# Fitting a Minibinder to a Transglycosylase SLT Domain

A binder for this site had to cover greasy helical surfaces while accommodating charged side chains and loop backbone. Burying nonpolar atoms releases water favorably, but burying a polar group without a partner is costly.

The target was a transglycosylase SLT domain-containing protein from Pseudomonadota. All structures and outcomes here were computed, and none was measured in an assay.

Target: MGPITLNAIEECAPKVAAVTMAAIVQQESGGNPLALHDNTTGQSYRPASLAEAARLARTLIQAGHSVDLGLAQINSRNLPALGLGADQVFDPCSNLRAAQVILLGAWSQSGGSLRGALSAYNTGTTNMFH

Starting 89-residue binder: MKDMIVALIKERPGGVLMDRNMIIEYQEAQFKIAELPEEAKKKGKKMFEEITELAYEALYTEDPEERKEIKEEIKKKLAELQKFIEEAR

This is the structural model for those sequences.
């Protein structure tokens, strides 16, 4: 799993500006594709492998916790609608594509205000927009 | 190089190149351009790309005063792009 590049962002999330997505990734995970933050407990984790990250995420989600997952810190509440499992969401391209879907969805609901739409979605990506 | 890309939006000596409001305006412009009529969309995308190119130029610009000049040019082009979008809607 290589470092995130501008080209990778453009390939995986072409409908969101690469500058914007890079800003989100840096703010949310510092570029760590295995970053995991438990919003319920406040605990952050840096699993050493995809398998560890996925297992931990599944355990926490089954316990009813709200968790933010991967490069863009996709919140676990979004996984069903995105059709993603815990193991897929940590894949860098899948994570960036998910962030793109969330941002586009927020925009479509917004009536012209990206800031307001993201507040209503209450996602891990909202730090950039608050 | 990926570290340099993210540095465009982090606080640096001499100030941040694109502050939070500029990033929001920039991203909203991209979304709004996608909703324009096809002929206007082409010009909007070109104007948007010019802003992106200035942001990338700042990656290779170390002089704080030159970086401030690039920031002001970005602000100017964002305002021009917003006006274009409003008129093309």
């Amino acid at each position: 799993m290589g470092p995130i590049t501008l080209n990778a962002i453009e390939e995986c999330a072409p409908k969101v500006a690469a500058v914007t997505m890079a800003a989100i990734v840096q703010q949310e995970s510092g570029g760590n594709p295995l970053a995991l933050h438990d919003n319920t407990t406040g605990q952050s984790y840096r699993p050493a492998s995809l398998a560890e990250a996925a297992r931990l995420a599944r355990t926490l989600i089954q316990a009813g916790h709200s968790v933010d997952l991967g490069l863009a810190q996709i919140n676990s509440r979004n996984l069903p609608a995105l059709g993603l499992g815990a193991d897929q969401v940590f894949d860098p391209c899948s994570n960036l594509r998910a962030a793109q879907v969330i941002l586009l969805g927020a925009w479509s609901q917004s009536g012209g205000s990206l800031r307001g739409a993201l507040s209503a979605y209450n996602t891990g990506t909202t730090n950039m927009f608050h | 190089m990926k570290d340099m890309i993210v540095a465009l939006i982090k606080e640096r000596p001499g100030g941040v190149l694109m502050d939070r409001n500029m990033i929001i305006e920039y991203q909203e412009a991209q979304f709004k351009i996608a909703e324009l009529p096809e002929e206007a969309k082409k010009k909007g995308k070109k104007m948007f790309e010019e802003i992106t190119e200035l942001a990338y130029e700042a990656l290779y610009t170390e002089d704080p005063e030159e970086r401030k000049e690039i920031k002001e040019e970005i602000k100017k082009k964002l305002a021009e792009l917003q006006k274009f979008i409003e008129e093309a809607r």

Each mutant carried swaps in the incumbent, the best binder up to that point, and was compared with it.

## 1. Q27M and E28F

Binder Q27 hydrogen-bonded to target T20 and the A17 backbone, while binder E28 lay against target W107 and bonded to the L114 backbone. The swaps were predicted to be very harmful. No reliable complex emerged, perhaps because neither replacement could supply those bonds.

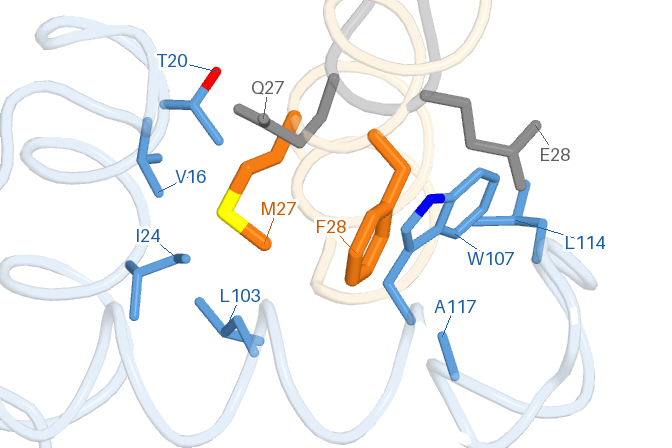
Q27M and E28F near target T20, W107 and L114, with old side chains gray, new ones orange and target residues blue. In every panel, a dashed line is a polar contact in that particular model; only those that persist from model to model count as bonds in the text.

## 2. I5T, I23V and Y56V

Binder I5 and Y56 touched target L6, and binder I23 touched target M128. Predicted binding was sharply reduced, and the binder's placement became uncertain. All three side chains shrank, possibly sacrificing nonpolar packing.

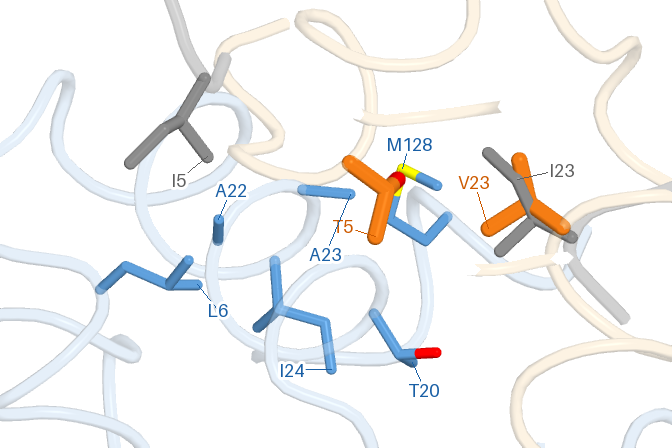
I5T and I23V, overlaid on the earlier pose, near target L6 and M128.

## 3. K2E and V6M

Binder K2 had no stable contact, and V6 grazed target Q26. Predicted binding was essentially unchanged, so the incumbent stayed. In a shifted pose, E2 met target P3 and T5 and M6 met target Q26, but losses at target H130 and A17 may have offset the gains.

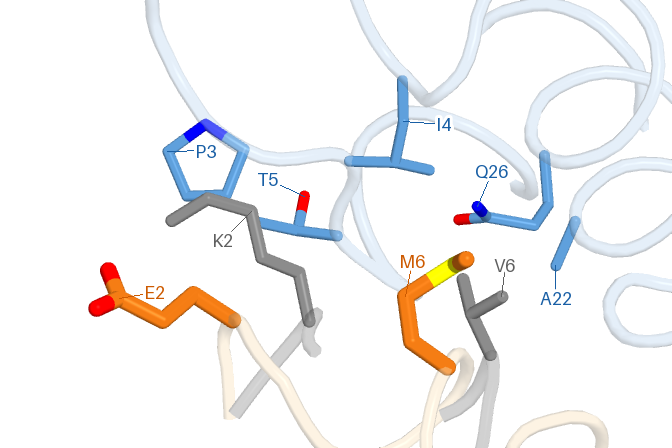
K2E and V6M near target P3, T5 and Q26.

## 4. I24Q, K32A and E35R

Binder I24 rested on target F129, while binder K32 touched target W107 and E35 hydrogen-bonded to it. The predicted effect was strongly negative, with no dependable pose. Arginine cannot accept the indole's hydrogen bond, one plausible cause alongside lost packing.

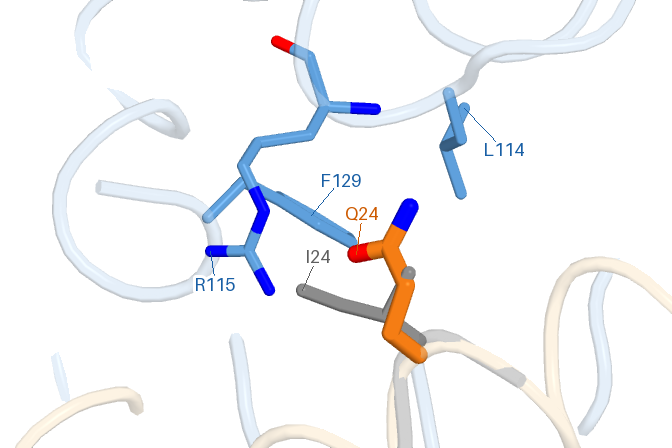
I24Q, overlaid on the earlier pose, near target L114, R115 and F129.

## 5. Q27S and F31Y

Binder Q27 bonded to target A17 and T20, and F31 nestled among target V16, L104, W107 and L114. This mutant was expected to be a much weaker binder and could not be placed reliably. Serine was probably too short, or tyrosine's hydroxyl unsuited to the greasy pocket.

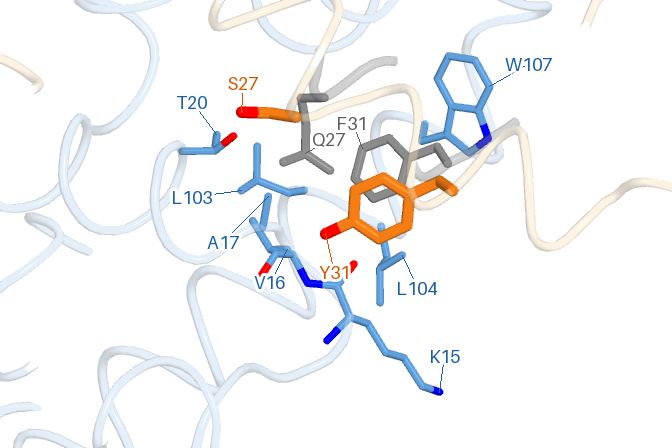
Q27S and F31Y, overlaid on the earlier pose, near target T20, L104 and W107.

## 6. Q27M, Q30H and F31H

Binder Q27 and Q30 both bonded to the target's A17 backbone, beside F31 in its pocket. Predicted binding was greatly reduced. No trustworthy pose remained, plausibly because the swaps removed both amides and made the ring polar.

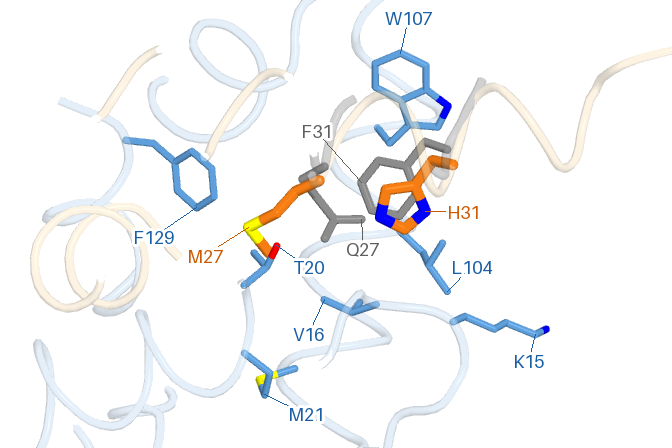
Q27M and F31H, overlaid on the earlier pose, near target T20 and W107.

## 7. M1N and I5T

Binder M1 had no lasting contact, whereas I5 touched target L6. The pair was predicted to be helpful, and this mutant became the incumbent. Neither new residue held the target, but the pose shifted, bringing binder K2 to target N7 and binder V6 to target I4. The benefit may have been indirect. I5T alone was now an unlikely explanation for mutant 2.

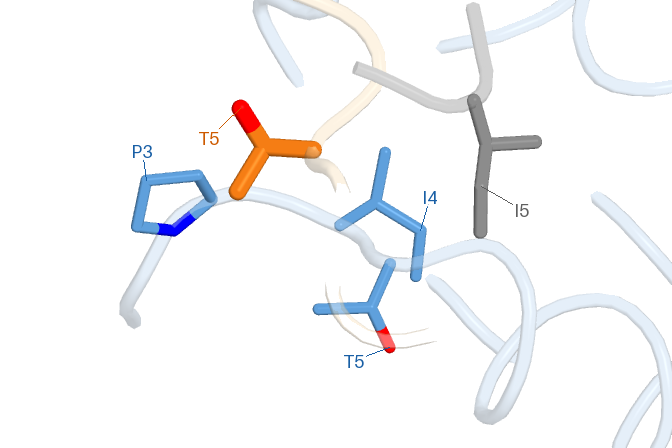
I5T near target P3, I4 and T5, with the old binder overlaid on the new pose.

## 8. D3T, R20V and Q27F

Binder D3 brushed target T5, R20 bonded to the target's M128 backbone, and Q27 retained its bonds to target A17 and T20. The predicted effect was severely negative, leaving the complex undefined. Valine and phenylalanine side chains cannot hydrogen-bond, which may explain it.

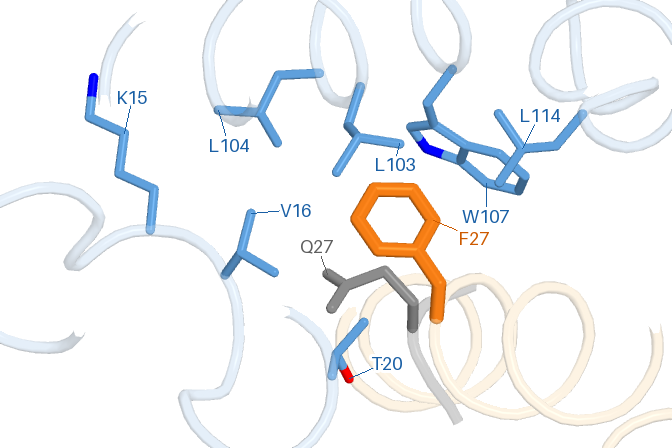
Q27F near target V16, T20 and L114.

## 9. M4R, N21F and Q30R

Binder M4 lacked a stable partner, N21 bonded to target R115, and Q30 bonded to the target's A17 backbone. These swaps were predicted to be very harmful. R4 only skimmed target L6, F21 found no partner, and R30 bonded to the target's P14 backbone instead. That new bond apparently did not repay the losses.

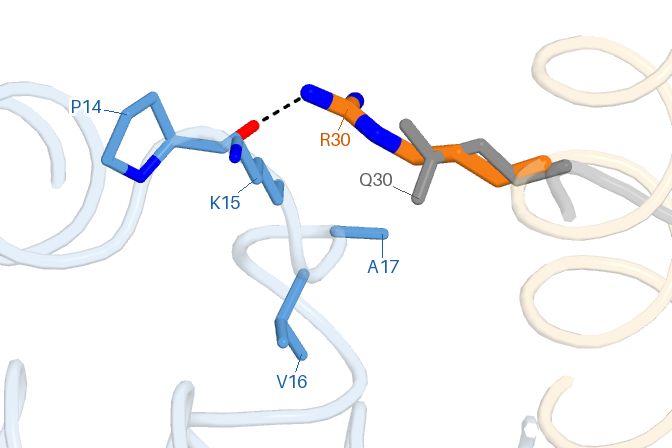
Q30R near target P14 and A17.

## 10. E28G and L59F

Binder E28 engaged target W107 and L114, while L59 grazed target L6. A far weaker binder was expected, and no credible pose appeared. Glycine removed the side-chain contacts and may have loosened the helix, although the bulkier F59 could also have contributed.

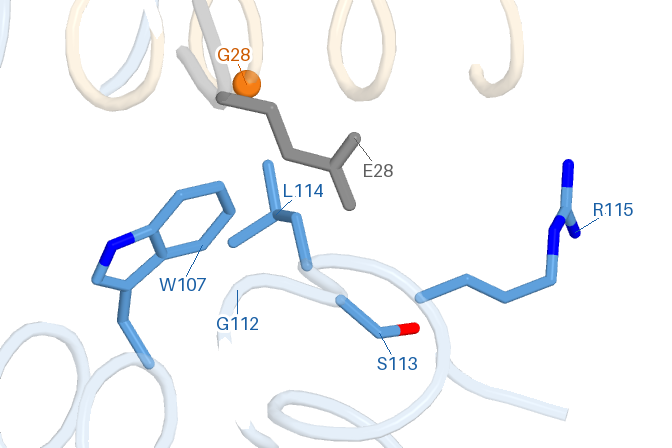
E28G near target W107 and L114.

## 11. K2L, Q30R and K32L

Binder K2 touched target N7 and formed a salt bridge with target E10. Binder Q30 bonded to target A17, and K32 touched target W107. Predicted binding was reduced. The pose shifted, with L2 against target residues including I4, I9 and A22, L32 still on target W107, and R30 again bonding to target P14. Extra nonpolar packing seemingly could not replace the lost salt bridge and A17 bond.

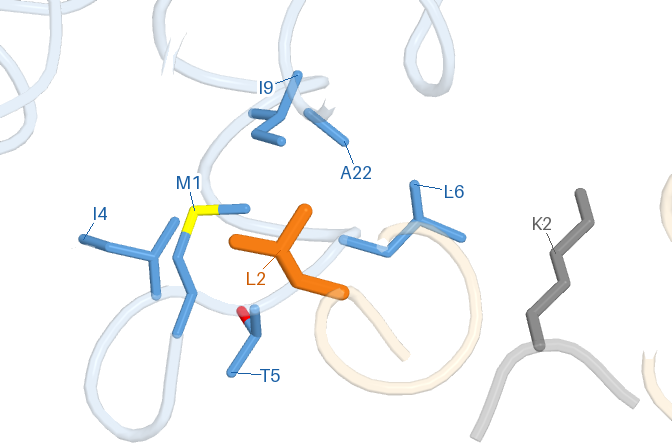
K2L near target I4, I9 and A22, with the old binder overlaid on the new pose.

## 12. M4I, I9F and N21S

Binder M4 had no persistent contact, I9 touched target L6, and N21 bonded to target R115. The predicted effect was positive, making this mutant the incumbent. Binder F9 spread across target V19, A22, A23 and Q26, binder I4 paired backbones with target I4, and S21 kept a bond to target R115. Broader packing with preserved polar contact probably helped, though no swap was tested alone.

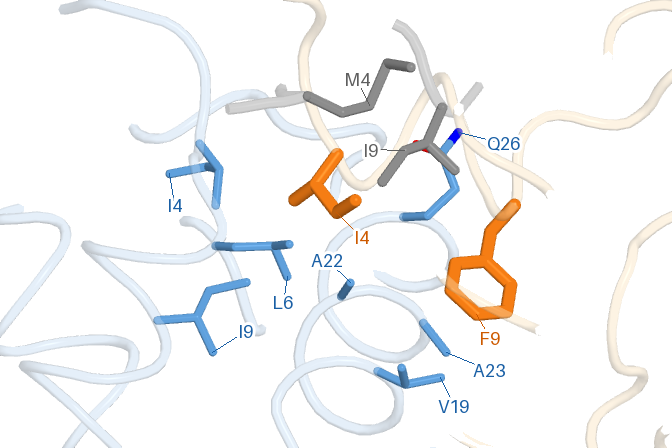
M4I and I9F near target L6, V19 and A22, with the old binder overlaid on the new pose.

## 13. D3I, Q27Y and K32H

Binder D3 touched target P3 and bonded to the target's I4 backbone. Binder Q27 still bridged target A17 and T20, and K32 leaned on target W107. The mutant was expected to be a much weaker binder, with no convincing placement. Like earlier replacements at 27, tyrosine probably could not reproduce glutamine's bonding geometry.

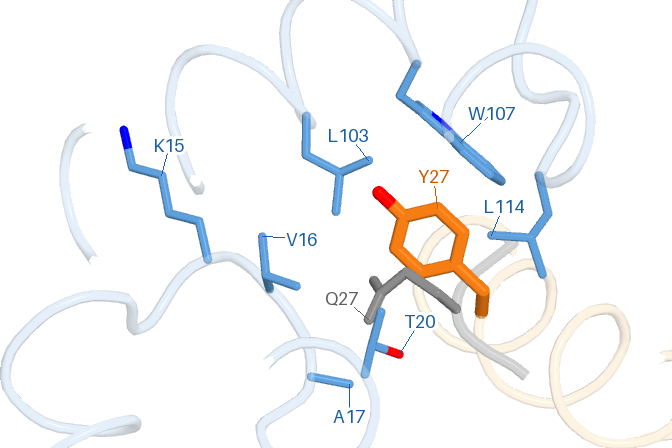
Q27Y near target A17, T20 and L114.

## 14. R20D, E25D and F48H

Binder R20 bonded to target Q27 and the N127 backbone, E25 had no regular partner, and F48 touched target A17. Predicted binding was improved, and this mutant became the incumbent. D25 formed a salt bridge with target R115, while D20 and H48 made only glancing contacts. Backbone pairing also rearranged, joining binder I4 to target L6 and binder V6 to target I4. Better charge matching near the arginine was a plausible contributor.

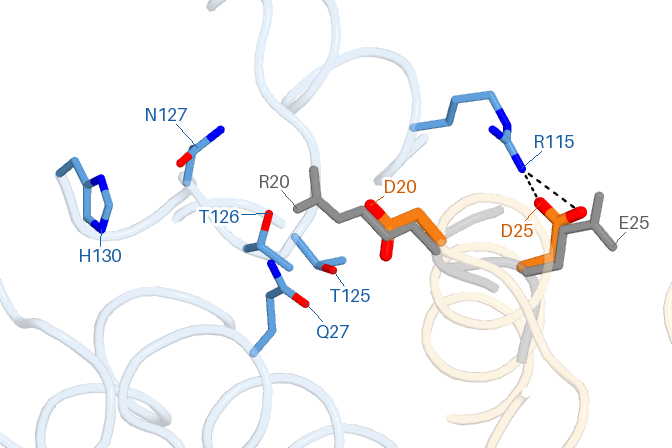
R20D and E25D near target R115, T125 and N127.

## 15. I4R, E28D and F31V

Binder I4 paired with target L6, E28 engaged target W107 and L114, and F31 packed among target L103, L104, W107 and L114. The combination was predicted to be highly harmful and yielded no reliable structure. Aspartate may have fallen short of the target backbone, and valine probably underfilled the pocket.

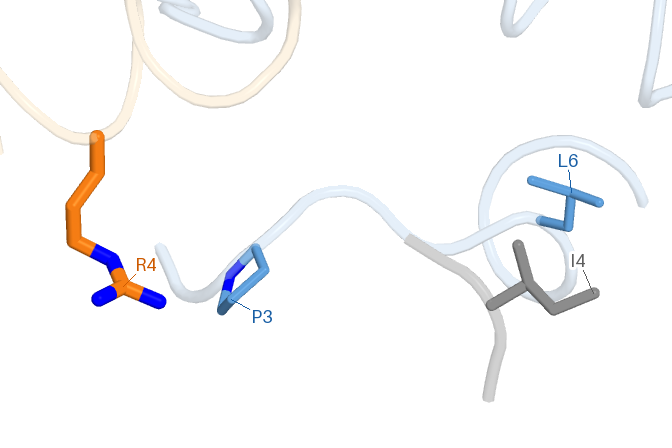
I4R, overlaid on the earlier pose, near target P3 and L6.

## 16. D20S and Q82E

Binder D20 skimmed target T125 and T126, and Q82 had no steady partner. The predicted effect was negative. S20 brushed target Q27 and F129, E82 found no partner, and the backbone pairing with target I4 and L6 disappeared. The swapped residues' own contacts did not explain this.

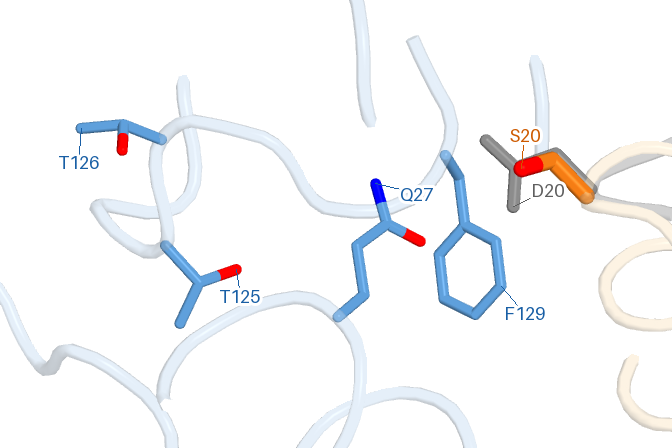
D20S near target Q27, T125, T126 and F129.

## 17. I23Y, I24L and E35F

Binder I23 rested on target T20 and A23, I24 sat against target L114, R115 and L118, and E35 bonded to target W107. Predicted binding was drastically reduced, and the pose was unresolved. Crowding by tyrosine, leucine's different branching or the lost indole bond could each have mattered.

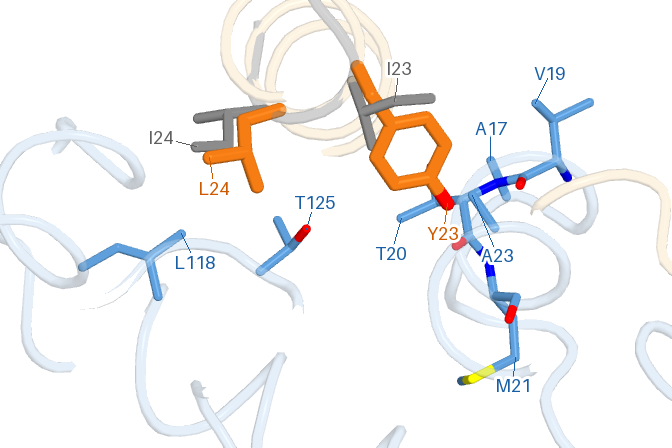
I23Y and I24L, overlaid on the earlier pose, near target T20, A23 and L118.

## 18. K2R, V6S and E28A

Binder K2 touched target N7, V6 packed against target I4, A22, V25 and Q26, and E28 engaged target W107 and L114. The predicted effect was strongly negative. R2 and S6 barely reached the target, the backbone pairing was lost, and A28 kept contact only with target W107. Two separate patches had probably weakened together.

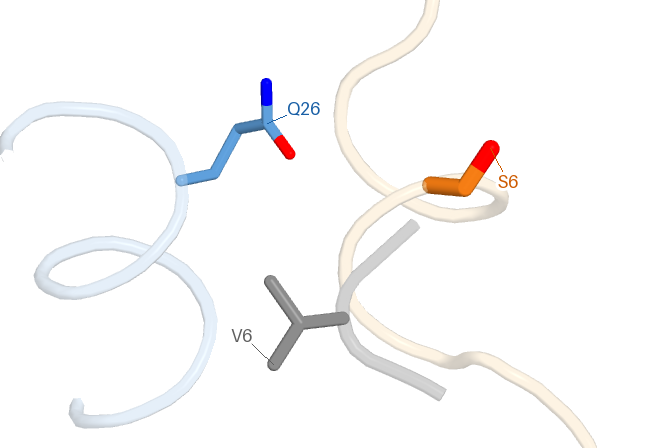
V6S near target Q26, with the old binder overlaid on the new pose.

## What the target wants

Mutant 14 was the best overall, combining M1N, M4I, I5T, I9F, R20D, N21S, E25D and F48H. Its interface was confidently modelled, and its predicted binding was greatly improved over the start.

Final binder: NKDITVALFKERPGGVLMDDSMIIDYQEAQFKIAELPEEAKKKGKKMHEEITELAYEALYTEDPEERKEIKEEIKKKLAELQKFIEEAR

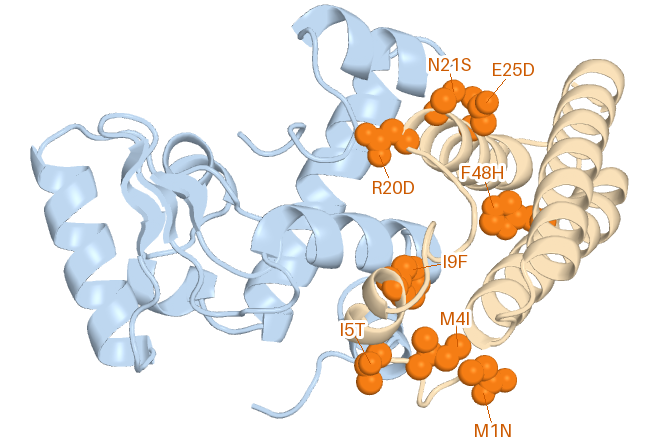
The final complex, with target pale blue, binder pale orange and side chains differing from the start as orange spheres.

The predictions favored keeping the core of the binder's second helix. Glutamines at 27 and 30 satisfied the target's A17 backbone, and Q27 also bonded to target T20. Glutamates at 28 and 35 reached the target's L114 backbone and W107, respectively. Phenylalanine at 31 filled the pocket beside that tryptophan, and isoleucines at 23 and 24 supplied nonpolar packing.

Around this core, the favored design placed a small hydrogen-bonding residue at 21 and an acid at 25, both facing target R115. Binder I4 and V6 paired backbones with the target's N-terminal segment, while binder F9 covered target V19, A22 and A23.

Because swaps came in groups, individual preferences remained inferences. The predictions nevertheless favored avoiding smaller or more polar residues at binder positions 6 and 31, arginine at 30, and any trade of the hydrogen-bonding side chains at 27, 28 and 35 for nonpolar bulk.